Interviewer: The starting design is a 63-residue minibinder with this sequence: MSYELKALAFIYISAEAEKAKKDGMTEEEFYEKSLDRFKKNGYEDSEELREILKENVYEAYNN

Its target is a CheW-like domain-containing protein from Cyanophyceae, possibly just one domain of it: MPLLSPLRLRRLARQEQLRNRQTLITFQLGSYCFGLPVDRARRVFSWAEFQLAQEGGPQLLDTGRLLLGRGIPFQPEGVILLQPGSSEDGLSDQIDNPETGALPIPTQPLLRRLPSSQLQPLPSRYAAQARQRGIVQWIPPVEGQLPLLVFDPHLWPACS

This is the structural model for those sequences.
Amino acid sequence: MPLLSPLRLRRLARQEQLRNRQTLITFQLGSYCFGLPVDRARRVFSWAEFQLAQEGGPQLLDTGRLLLGRGIPFQPEGVILLQPGSSEDGLSDQIDNPETGALPIPTQPLLRRLPSSQLQPLPSRYAAQARQRGIVQWIPPVEGQLPLLVFDPHLWPACS
Amino acid sequence: MSYELKALAFIYISAEAEKAKKDGMTEEEFYEKSLDRFKKNGYEDSEELREILKENVYEAYNN
């Protein structure tokens, strides 16, 4: 399968706008399934490809700390280069921007294309805690499947 | 198995445990606070809820 190049990610994001659909880059971390909207990703590497391309590149983020609130050791299988935060577009193009981090993930990323209507808000009584992890929506559990937790890195704090 | 409870317990505890530790709350005190919060939010006090919360609190305090 071809890599998730910047051109492919941008094409998928444009298709979402036209079809009322959402394409998520999904992976498992610990006992949980997470999904990242494709418009939050610049590029996705396999771990091998990232290691070969790493030359003064972006800082590896601590995925467990950001998504689970604690460090969790794993052997990365992929790395997602994140889009910069919601600051103005001119500033978001800077290559040294610390918000353009690389998010290692423990499983091969899988693309899921879903109607936007399947993505629901978290129960209101837990929404504040969800937002502290950057979790904005979910697909509630069905028939013994874990829910898919959709996160938005732009909600993560700018400083560590 | 309630995968809803698993996800909500993870969300709540991962967000609240750091503050609880900063406030000097023990693992057991935070577990009891979390259990009370879930009961107040409409979840039945069951062995399943207790086990899910205990597991998440343990991970947050001992990672």
């Amino acid at each position: 399968m071809p890599l998730l190049s910047p051109l492919r990610l941008r094409r998928l994001a444009r298709q979402e706008q036209l079809r009322n659909r959402q394409t998520l880059i999904t992976f498992q971390l610990g006992s949980y399934c997470f999904g990242l909207p494709v418009d939050r990703a610049r590029r996705v590497f396999s771990w091998a490809e990232f290691q070969l391309a790493q030359e003064g590149g972006p800082q590896l983020l601590d995925t467990g700390r950001l998504l689970l609130g604690r460090g969790i050791p794993f052997q990365p299988e992929g790395v997602i280069l994140l889009q910069p935060g919601s600051s103005e577009d001119g500033l978001s193009d800077q290559i040294d921007n610390p918000e353009t981090g690389a998010l290692p993930i423990p499983t091969q990323p899988l693309l899921r294309r879903l109607p936007s209507s399947q993505l629901q808000p978290l129960p209101s009584r837990y929404a504040a805690q969800a937002r502290q992890r950057g979790i904005v929506q979910w697909i509630p559990p069905v028939e013994g499947q874990l829910p898919l937790l959709v996160f938005d890195p732009h909600l993560w704090p700018a400083c560590s | 198995m309630s995968y809803e409870l698993k996800a909500l317990a993870f969300i709540y505890i991962s967000a609240e445990a750091e503050k609880a530790k900063k406030d000097g709350m023990t693992e057991e005190e935070f577990y009891e606070k979390s259990l009370d919060r879930f009961k107040k939010n409409g979840y039945e006090d069951s062995e399943e809820l207790r086990e899910i919360l205990k597991e998440n609190v343990y991970e947050a305090y001992n990672n």

How does the binder sit?

Designer: Mostly along its first helix. Y3 lies on the target's loop from P141 to L146, L8 meets the target's P123, Y126 and W138, and F10 sits among its Y32, F34, L67, L68, I135 and L149. The binder's I11, Y12, A15 and E16 gather around target Q129. The second helix reaches target R125 and Y126, and the third forms a salt bridge from E59 to target R70.

All structures and outcomes here come from computation, with nothing measured experimentally. Each step makes swaps in the parent, the best binder so far, and is compared with it.

Interviewer: What does S14F+N63G do?

Designer: It is expected to hurt badly. S14 only grazes the target's L68 and R133, whereas phenylalanine presses against both, plus L67 and G69. Glycine gives up N63's contact with target R70. Crowding at 14 or that loss could be responsible, and a new hydrogen bond from binder R37 to the target's R125 backbone doesn't compensate.

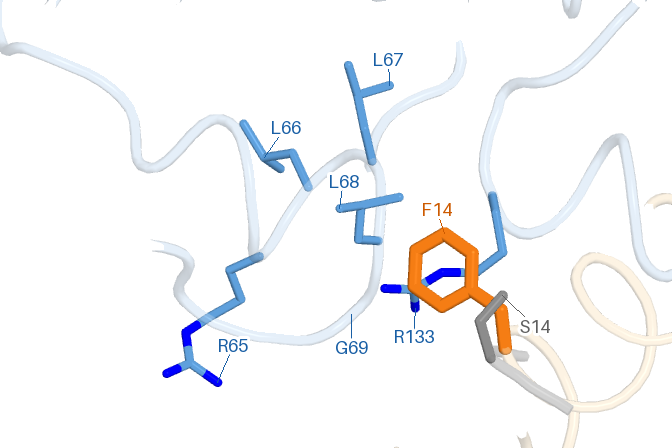
S14F near R65 to G69 and R133, with the old side chain gray, the new one orange and target residues blue. Only one of the repeated predictions is pictured each time, with dashes for its possible hydrogen bonds; the text goes by what most predictions agree on, which may be fewer bonds.

Interviewer: And I11T+A15Y?

Designer: That scores far below the parent, and the binder sits differently. Both positions leave the target's Q129 region: T11 meets target L110 and L111, while Y15 meets target L3, L4 and P109. Losing a hydrophobic side chain while adding a bulky one may spoil the original fit.

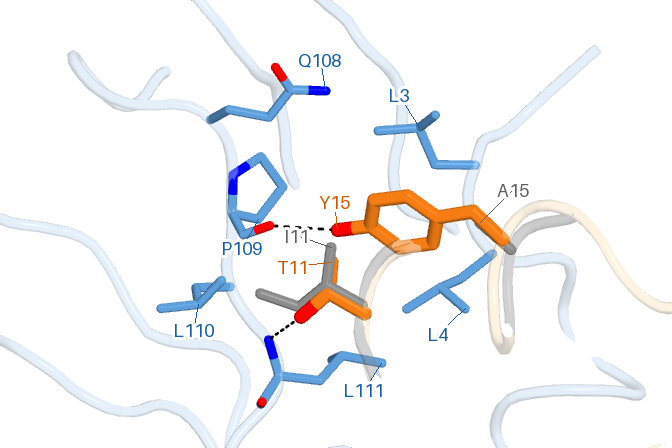
I11T+A15Y by target L3, L4 and Q108 to L111, with the old binder overlaid on the new pose.

Interviewer: How about F10H+R37K?

Designer: The pair is predicted to impair binding severely. Histidine keeps the target's Y32 and L68 and hydrogen-bonds to its L67 backbone, but loses F34, I135 and L149. Neither arginine nor lysine at 37 holds a steady contact, so I suspect the polar ring in a greasy pocket.

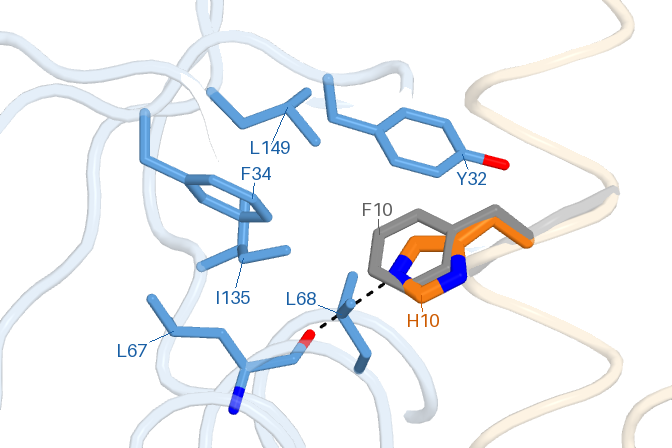
F10H among target Y32, F34, L67, L68, I135 and L149.

Interviewer: What happens with A15G+N63Q?

Designer: It is expected to be a weaker binder. Q63 stays on target R70 and adds a hydrogen bond to the G69 backbone, but glycine only brushes the target's Q129 and Q132. Although binder S14 gains target R133, I11 loses target I135, and N41 and Y43 lose their packing against target Y126. Those losses may outweigh the gains.

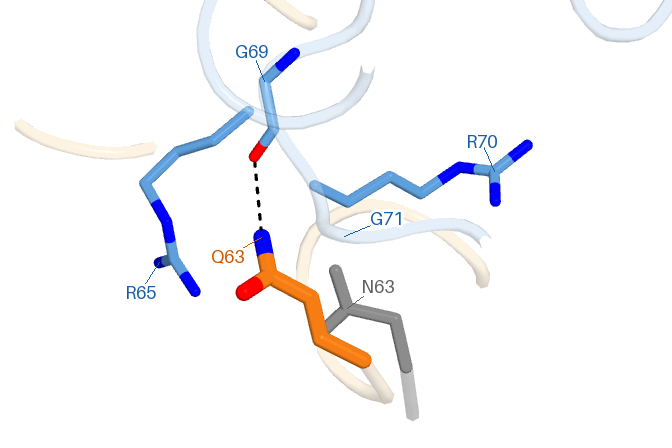
N63Q beside target R65, G69, R70 and G71.

Interviewer: What about S14D+R37F?

Designer: It is predicted to destabilize the complex greatly, with no reliable placement of the binder. Neither original residue makes much contact, so the contacts don't explain it. Aspartate could be costly to bury beside target L68, but that is a guess.

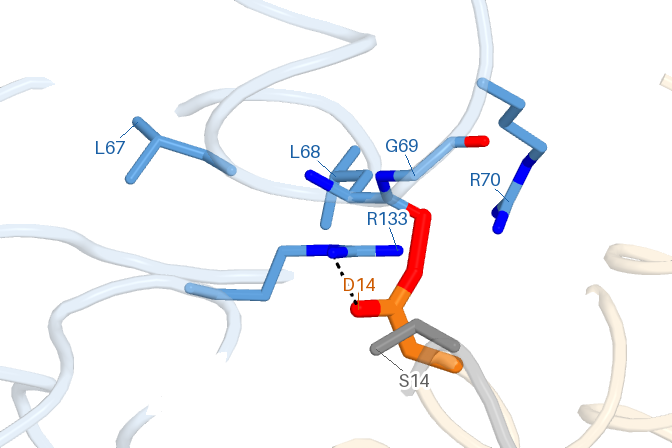
S14D near target L67 to R70 and R133.

Interviewer: And E4T+L8R?

Designer: That scores far below the parent, and the pose is uncertain. E4 only skims the target's W138 and P141, but L8 nestles against its P123, Y126 and W138. A charged arginine is plausibly a poor match for those rings.

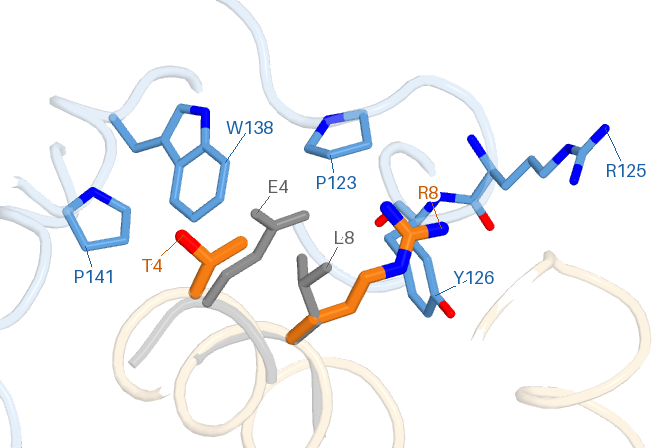
E4T+L8R overlaid on the earlier pose, with target P123, R125, Y126, W138 and P141.

Interviewer: What does A15G+A60Q do?

Designer: It is expected to help, and becomes the parent. A60 has no steady contact, while the longer glutamine hydrogen-bonds to the target's L68 backbone. G15 loosens from target Q129 and Q132, binder S14 gains target R133, and I11 and Y43 lose target I135 and Y126, respectively. Since A15G also appears in a losing pair, Q60 may make the difference, though neither swap is tested alone.

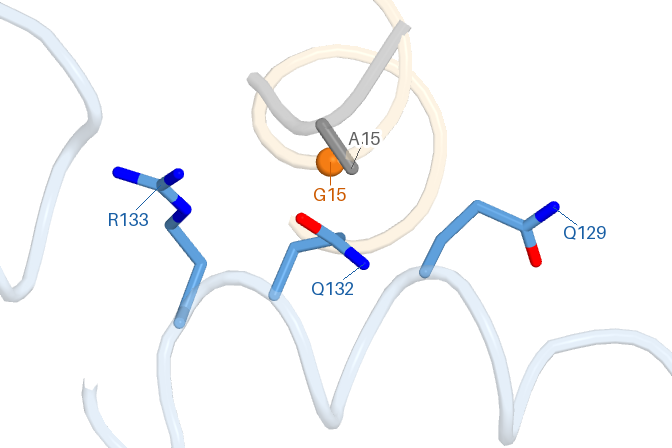
A15G beside target Q129, Q132 and R133.

Interviewer: From that parent, what about F10H+Y12R?

Designer: It is expected to be a much weaker binder, with no dependable pose. The swaps remove phenylalanine from the target's Y32, F34, L68 and L149 pocket, and tyrosine from its Y126 and Q129. Both replacements are more polar, which probably undermines the packing.

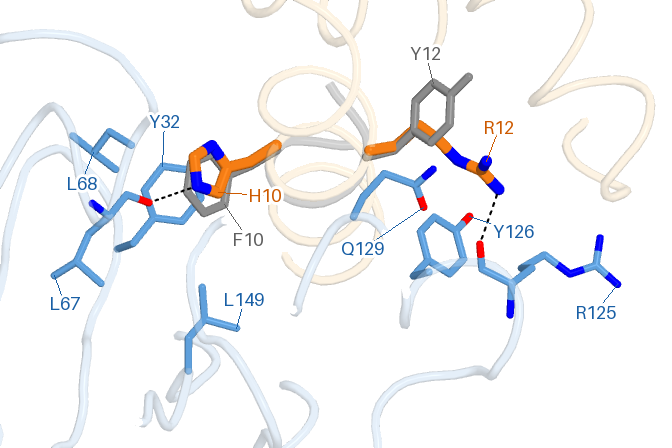
F10H+Y12R with target Y32, L67, L68, R125, Y126, Q129 and L149.

Interviewer: How does A7K+S14I fare?

Designer: It is predicted to impair binding severely, and the binder has no clear placement. In the parent, A7 lies just within reach of the target's Y32, W138 and P147, and S14 rests on its R133. Both sites may lack room for larger side chains.

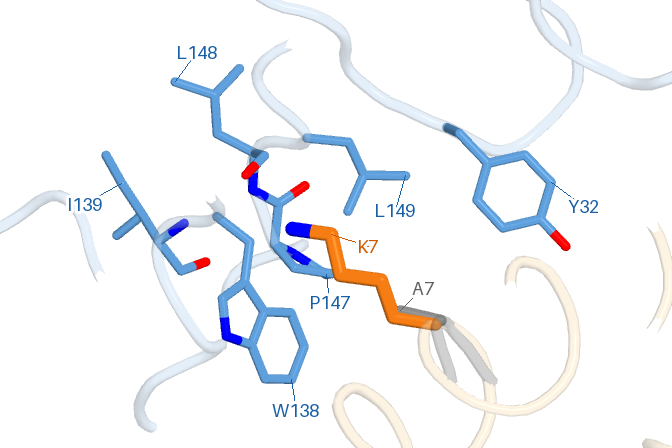
A7K overlaid on the earlier pose, with target Y32, W138, I139 and P147 to L149.

Interviewer: And A7F+E18L?

Designer: This is expected to hurt a great deal, again without a trustworthy pose. E18 only grazes target R133, so little direct contact is at stake there. Phenylalanine at 7 may wedge the helix away from target Y32 and W138.

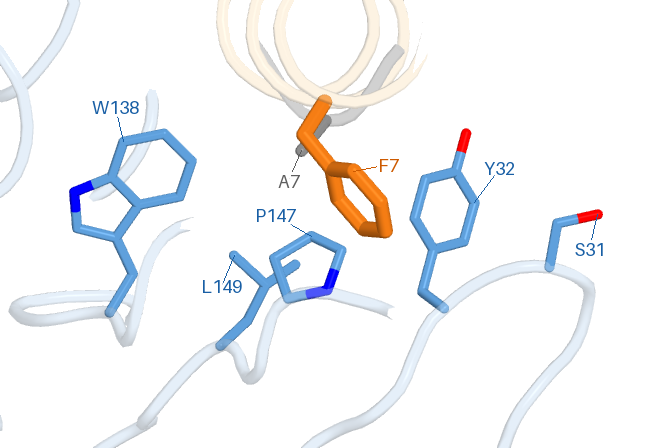
A7F near target S31, Y32, W138, P147 and L149.

Interviewer: What about L8Y+Y12Q?

Designer: It scores below the parent. Y8 keeps the target's P123, Y126 and W138, and Q12 keeps its Y126 and Q129. Nearby, though, binder E16 loses its hydrogen bond to target Q129, while E4 and S14 slip off target W138 and R133. Despite gains at binder Y3 and N41, the helix seems to sit less well.

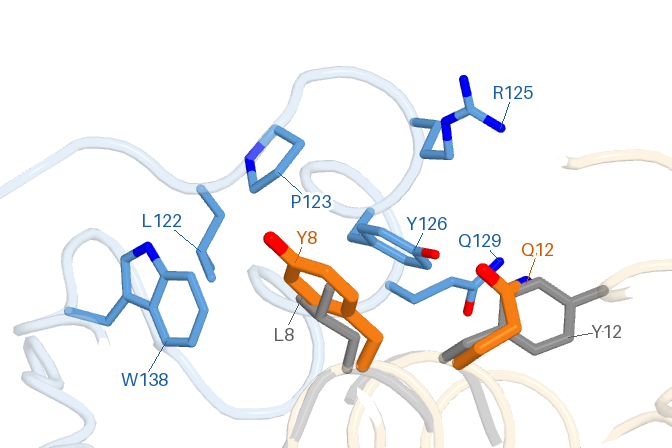
L8Y+Y12Q with target L122, P123, R125, Y126, Q129 and W138.

Interviewer: What comes of Y12S+F38S?

Designer: They are predicted to destabilize the complex sharply, leaving the pose in doubt. Both original rings lean on target Y126, and serines are probably too small to cover it. Losing the rings could also loosen the binder's own fold.

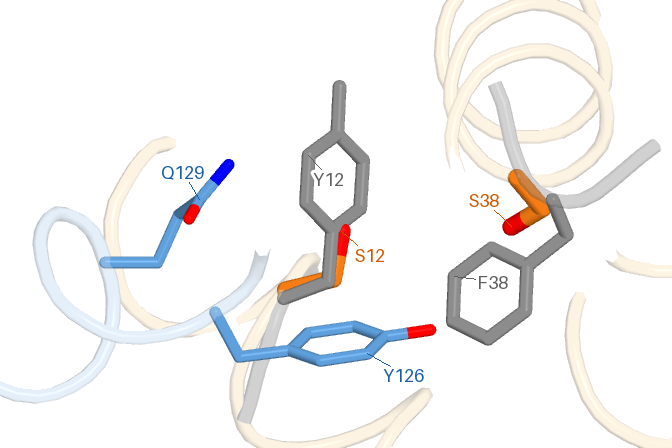
Y12S+F38S beside target Y126 and Q129.

Interviewer: And E4D+F10L?

Designer: That is expected to be a weaker binder. D4 retains the target's W138 and P141. Leucine holds its Y32 and L68 but misses F34 and L149, which suggests the pocket needs reach as well as hydrophobicity. New contacts from binder K6 to target S31 and from I11 to target I135 don't make up the gap.

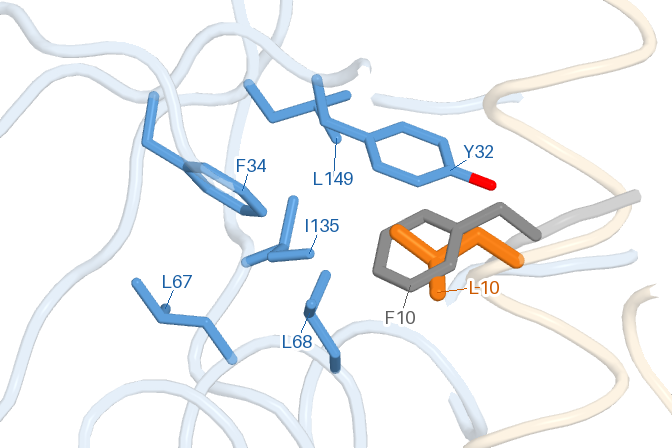
F10L among target Y32, F34, L67, L68, I135 and L149.

Interviewer: How about F10N+S14A?

Designer: It scores far below the parent. Asparagine touches target Y32 and hydrogen-bonds to the L68 backbone, but leaves F34 and L149 behind, and A14 only skims target R133 and the nearby loop. As with histidine, a hydrogen bond seems poor payment for lost hydrophobic packing.

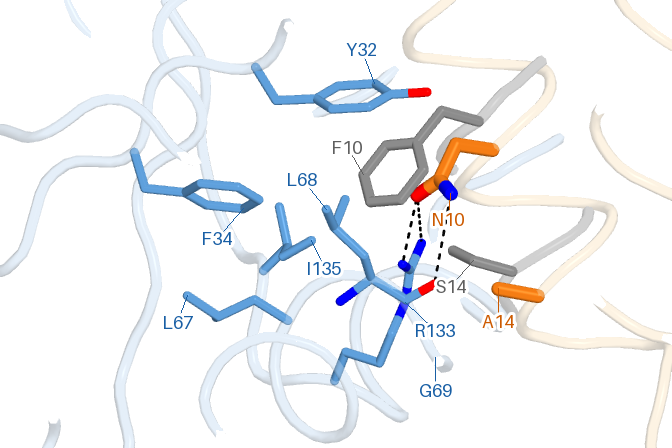
F10N+S14A with target Y32, F34, L67 to G69, R133 and I135.

Interviewer: What does Y12W+S14I do?

Designer: It is predicted to impair binding. W12 keeps the target's Y126 and Q129, while I14 adds its L68 and makes a backbone hydrogen bond to R133. Yet binder Y3 loses target Q145 and I11 loses target L122, so the extra bulk may nudge the helix out of place.

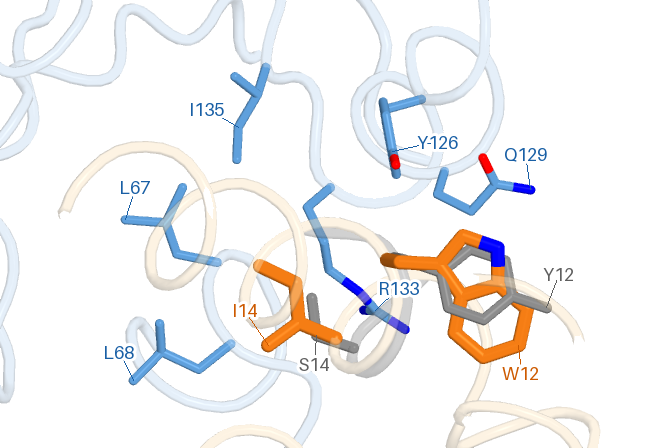
Y12W+S14I with target L67, L68, Y126, Q129, R133 and I135.

Interviewer: And R37Y+N41D?

Designer: This pair is predicted to stabilize the complex and becomes the parent. R37 has no steady contact, but tyrosine lies against the target's R125 and Y126, with backbone hydrogen bonding to R125. D41 keeps asparagine's hydrogen bond to target Y126 and adds a salt bridge to R125. Removing a positive charge and adding a negative one plausibly suits that arginine, though the credit is shared.

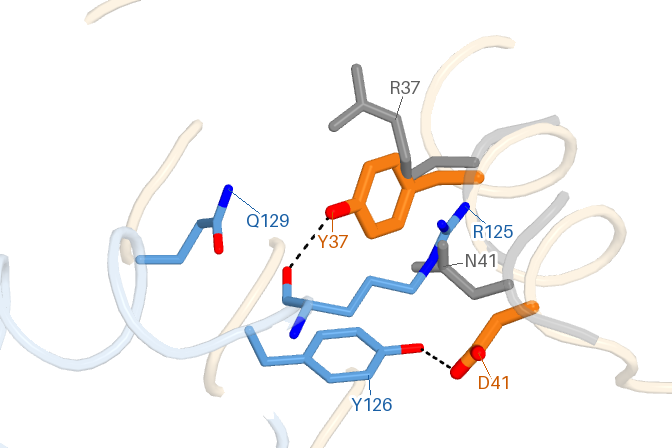
R37Y+N41D beside target R125, Y126 and Q129.

Interviewer: Building on that, what about A7P+L8F?

Designer: It is expected to hurt. P7 adds target P147 to alanine's contact with W138, and F8 keeps leucine's partners. Binder Y3, however, shifts from the target's Q145 and L146 to V142 and E143. Proline may distort the helix, or the larger ring may displace it.

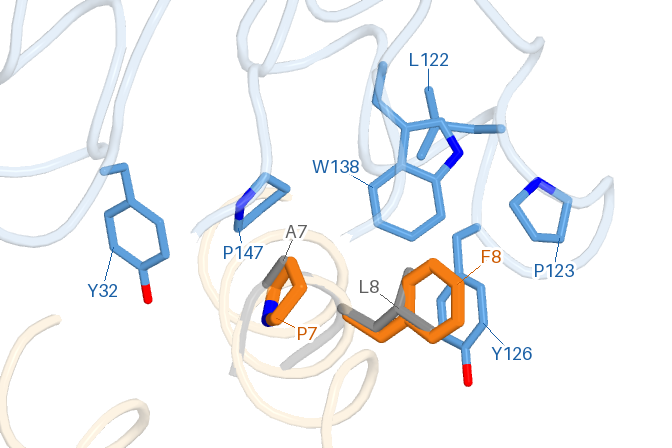
A7P+L8F with target Y32, L122, P123, Y126, W138 and P147.

Interviewer: How does A7W+D41E fare?

Designer: It scores far below the parent. Tryptophan trades the target's W138 for Y32, P141, P147 and L149, while binder Y3 loses target G144, Q145 and L146, as though levered away. E41 preserves the salt bridge to target R125 but loses the packing and hydrogen bond with Y126, perhaps through its extra length.

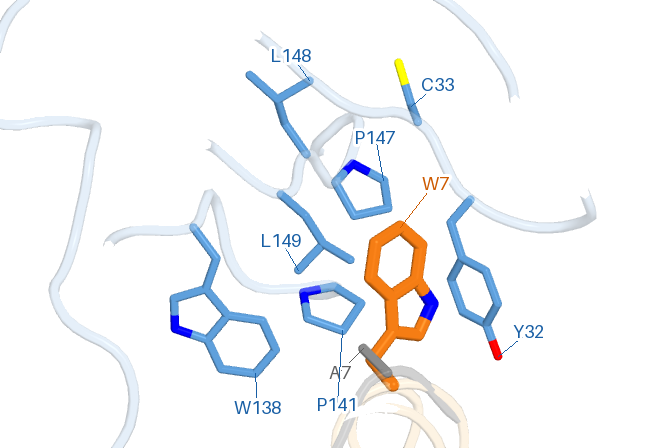
A7W among target Y32, C33, W138, P141 and P147 to L149.

Interviewer: And Y3L+E59F?

Designer: It scores about level with the parent, which stays. Leucine keeps the target's P141, G144 and L146 but not Q145. F59 exchanges the salt bridge to target R70 for packing against L68, R70 and I72. Binder N63 gains a backbone hydrogen bond to that arginine, while K21 brings a like charge close to it. Gains and losses may cancel.

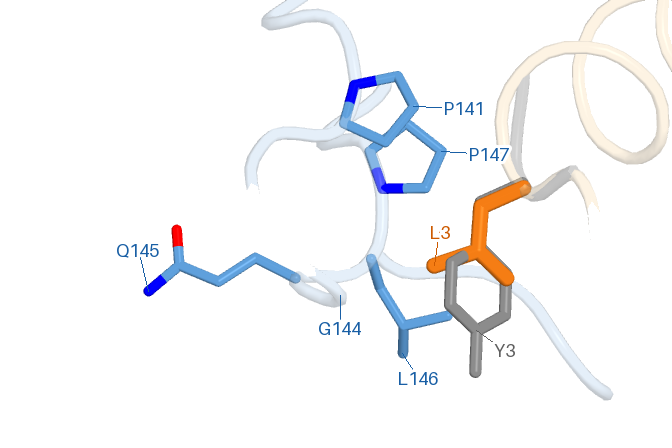
Y3L beside target P141 and G144 to P147.

Interviewer: Which design comes out best overall?

Designer: The one carrying A15G+R37Y+N41D+A60Q. It is expected to be a much stronger binder than the start, and its modelled interface is confident. Its sequence is: MSYELKALAFIYISGEAEKAKKDGMTEEEFYEKSLDYFKKDGYEDSEELREILKENVYEQYNN

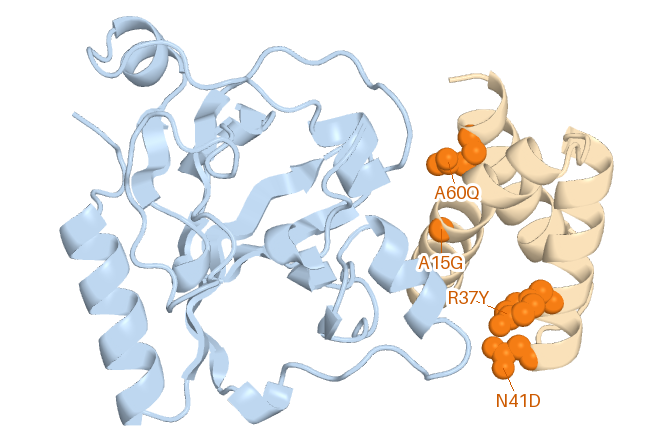
The whole final complex, with the target pale blue, the binder pale orange and side chains that differ from the start as orange spheres.

Interviewer: So what does this target want from a binder?

Designer: With the caution that every swap comes paired, the predictions favor a closely fitted first helix. They favor phenylalanine at 10 for the target's Y32, F34, L68 and L149 pocket, leucine at 8 against its P123, Y126 and W138, and isoleucine at 11 by its L122, Q129 and A130. Binder Y12 and F38 cover target Y126, and E16 hydrogen-bonds to target Q129. Positions 7 and 15 do best small, and 14 as serine.

Beyond that helix, they favor tyrosine at 37 with aspartate at 41 for the target's R125 and Y126, and glutamine at 60 reaching its L68 backbone. Positions 3 and 59 look more flexible, accepting leucine and phenylalanine together.

They argue against polar or shorter side chains at 10, charge or bigger rings at 8, bulk at 7, 14 or 15, and stripping the rings around target Y126. A new contact seems worth little if it unseats the rest of the helix.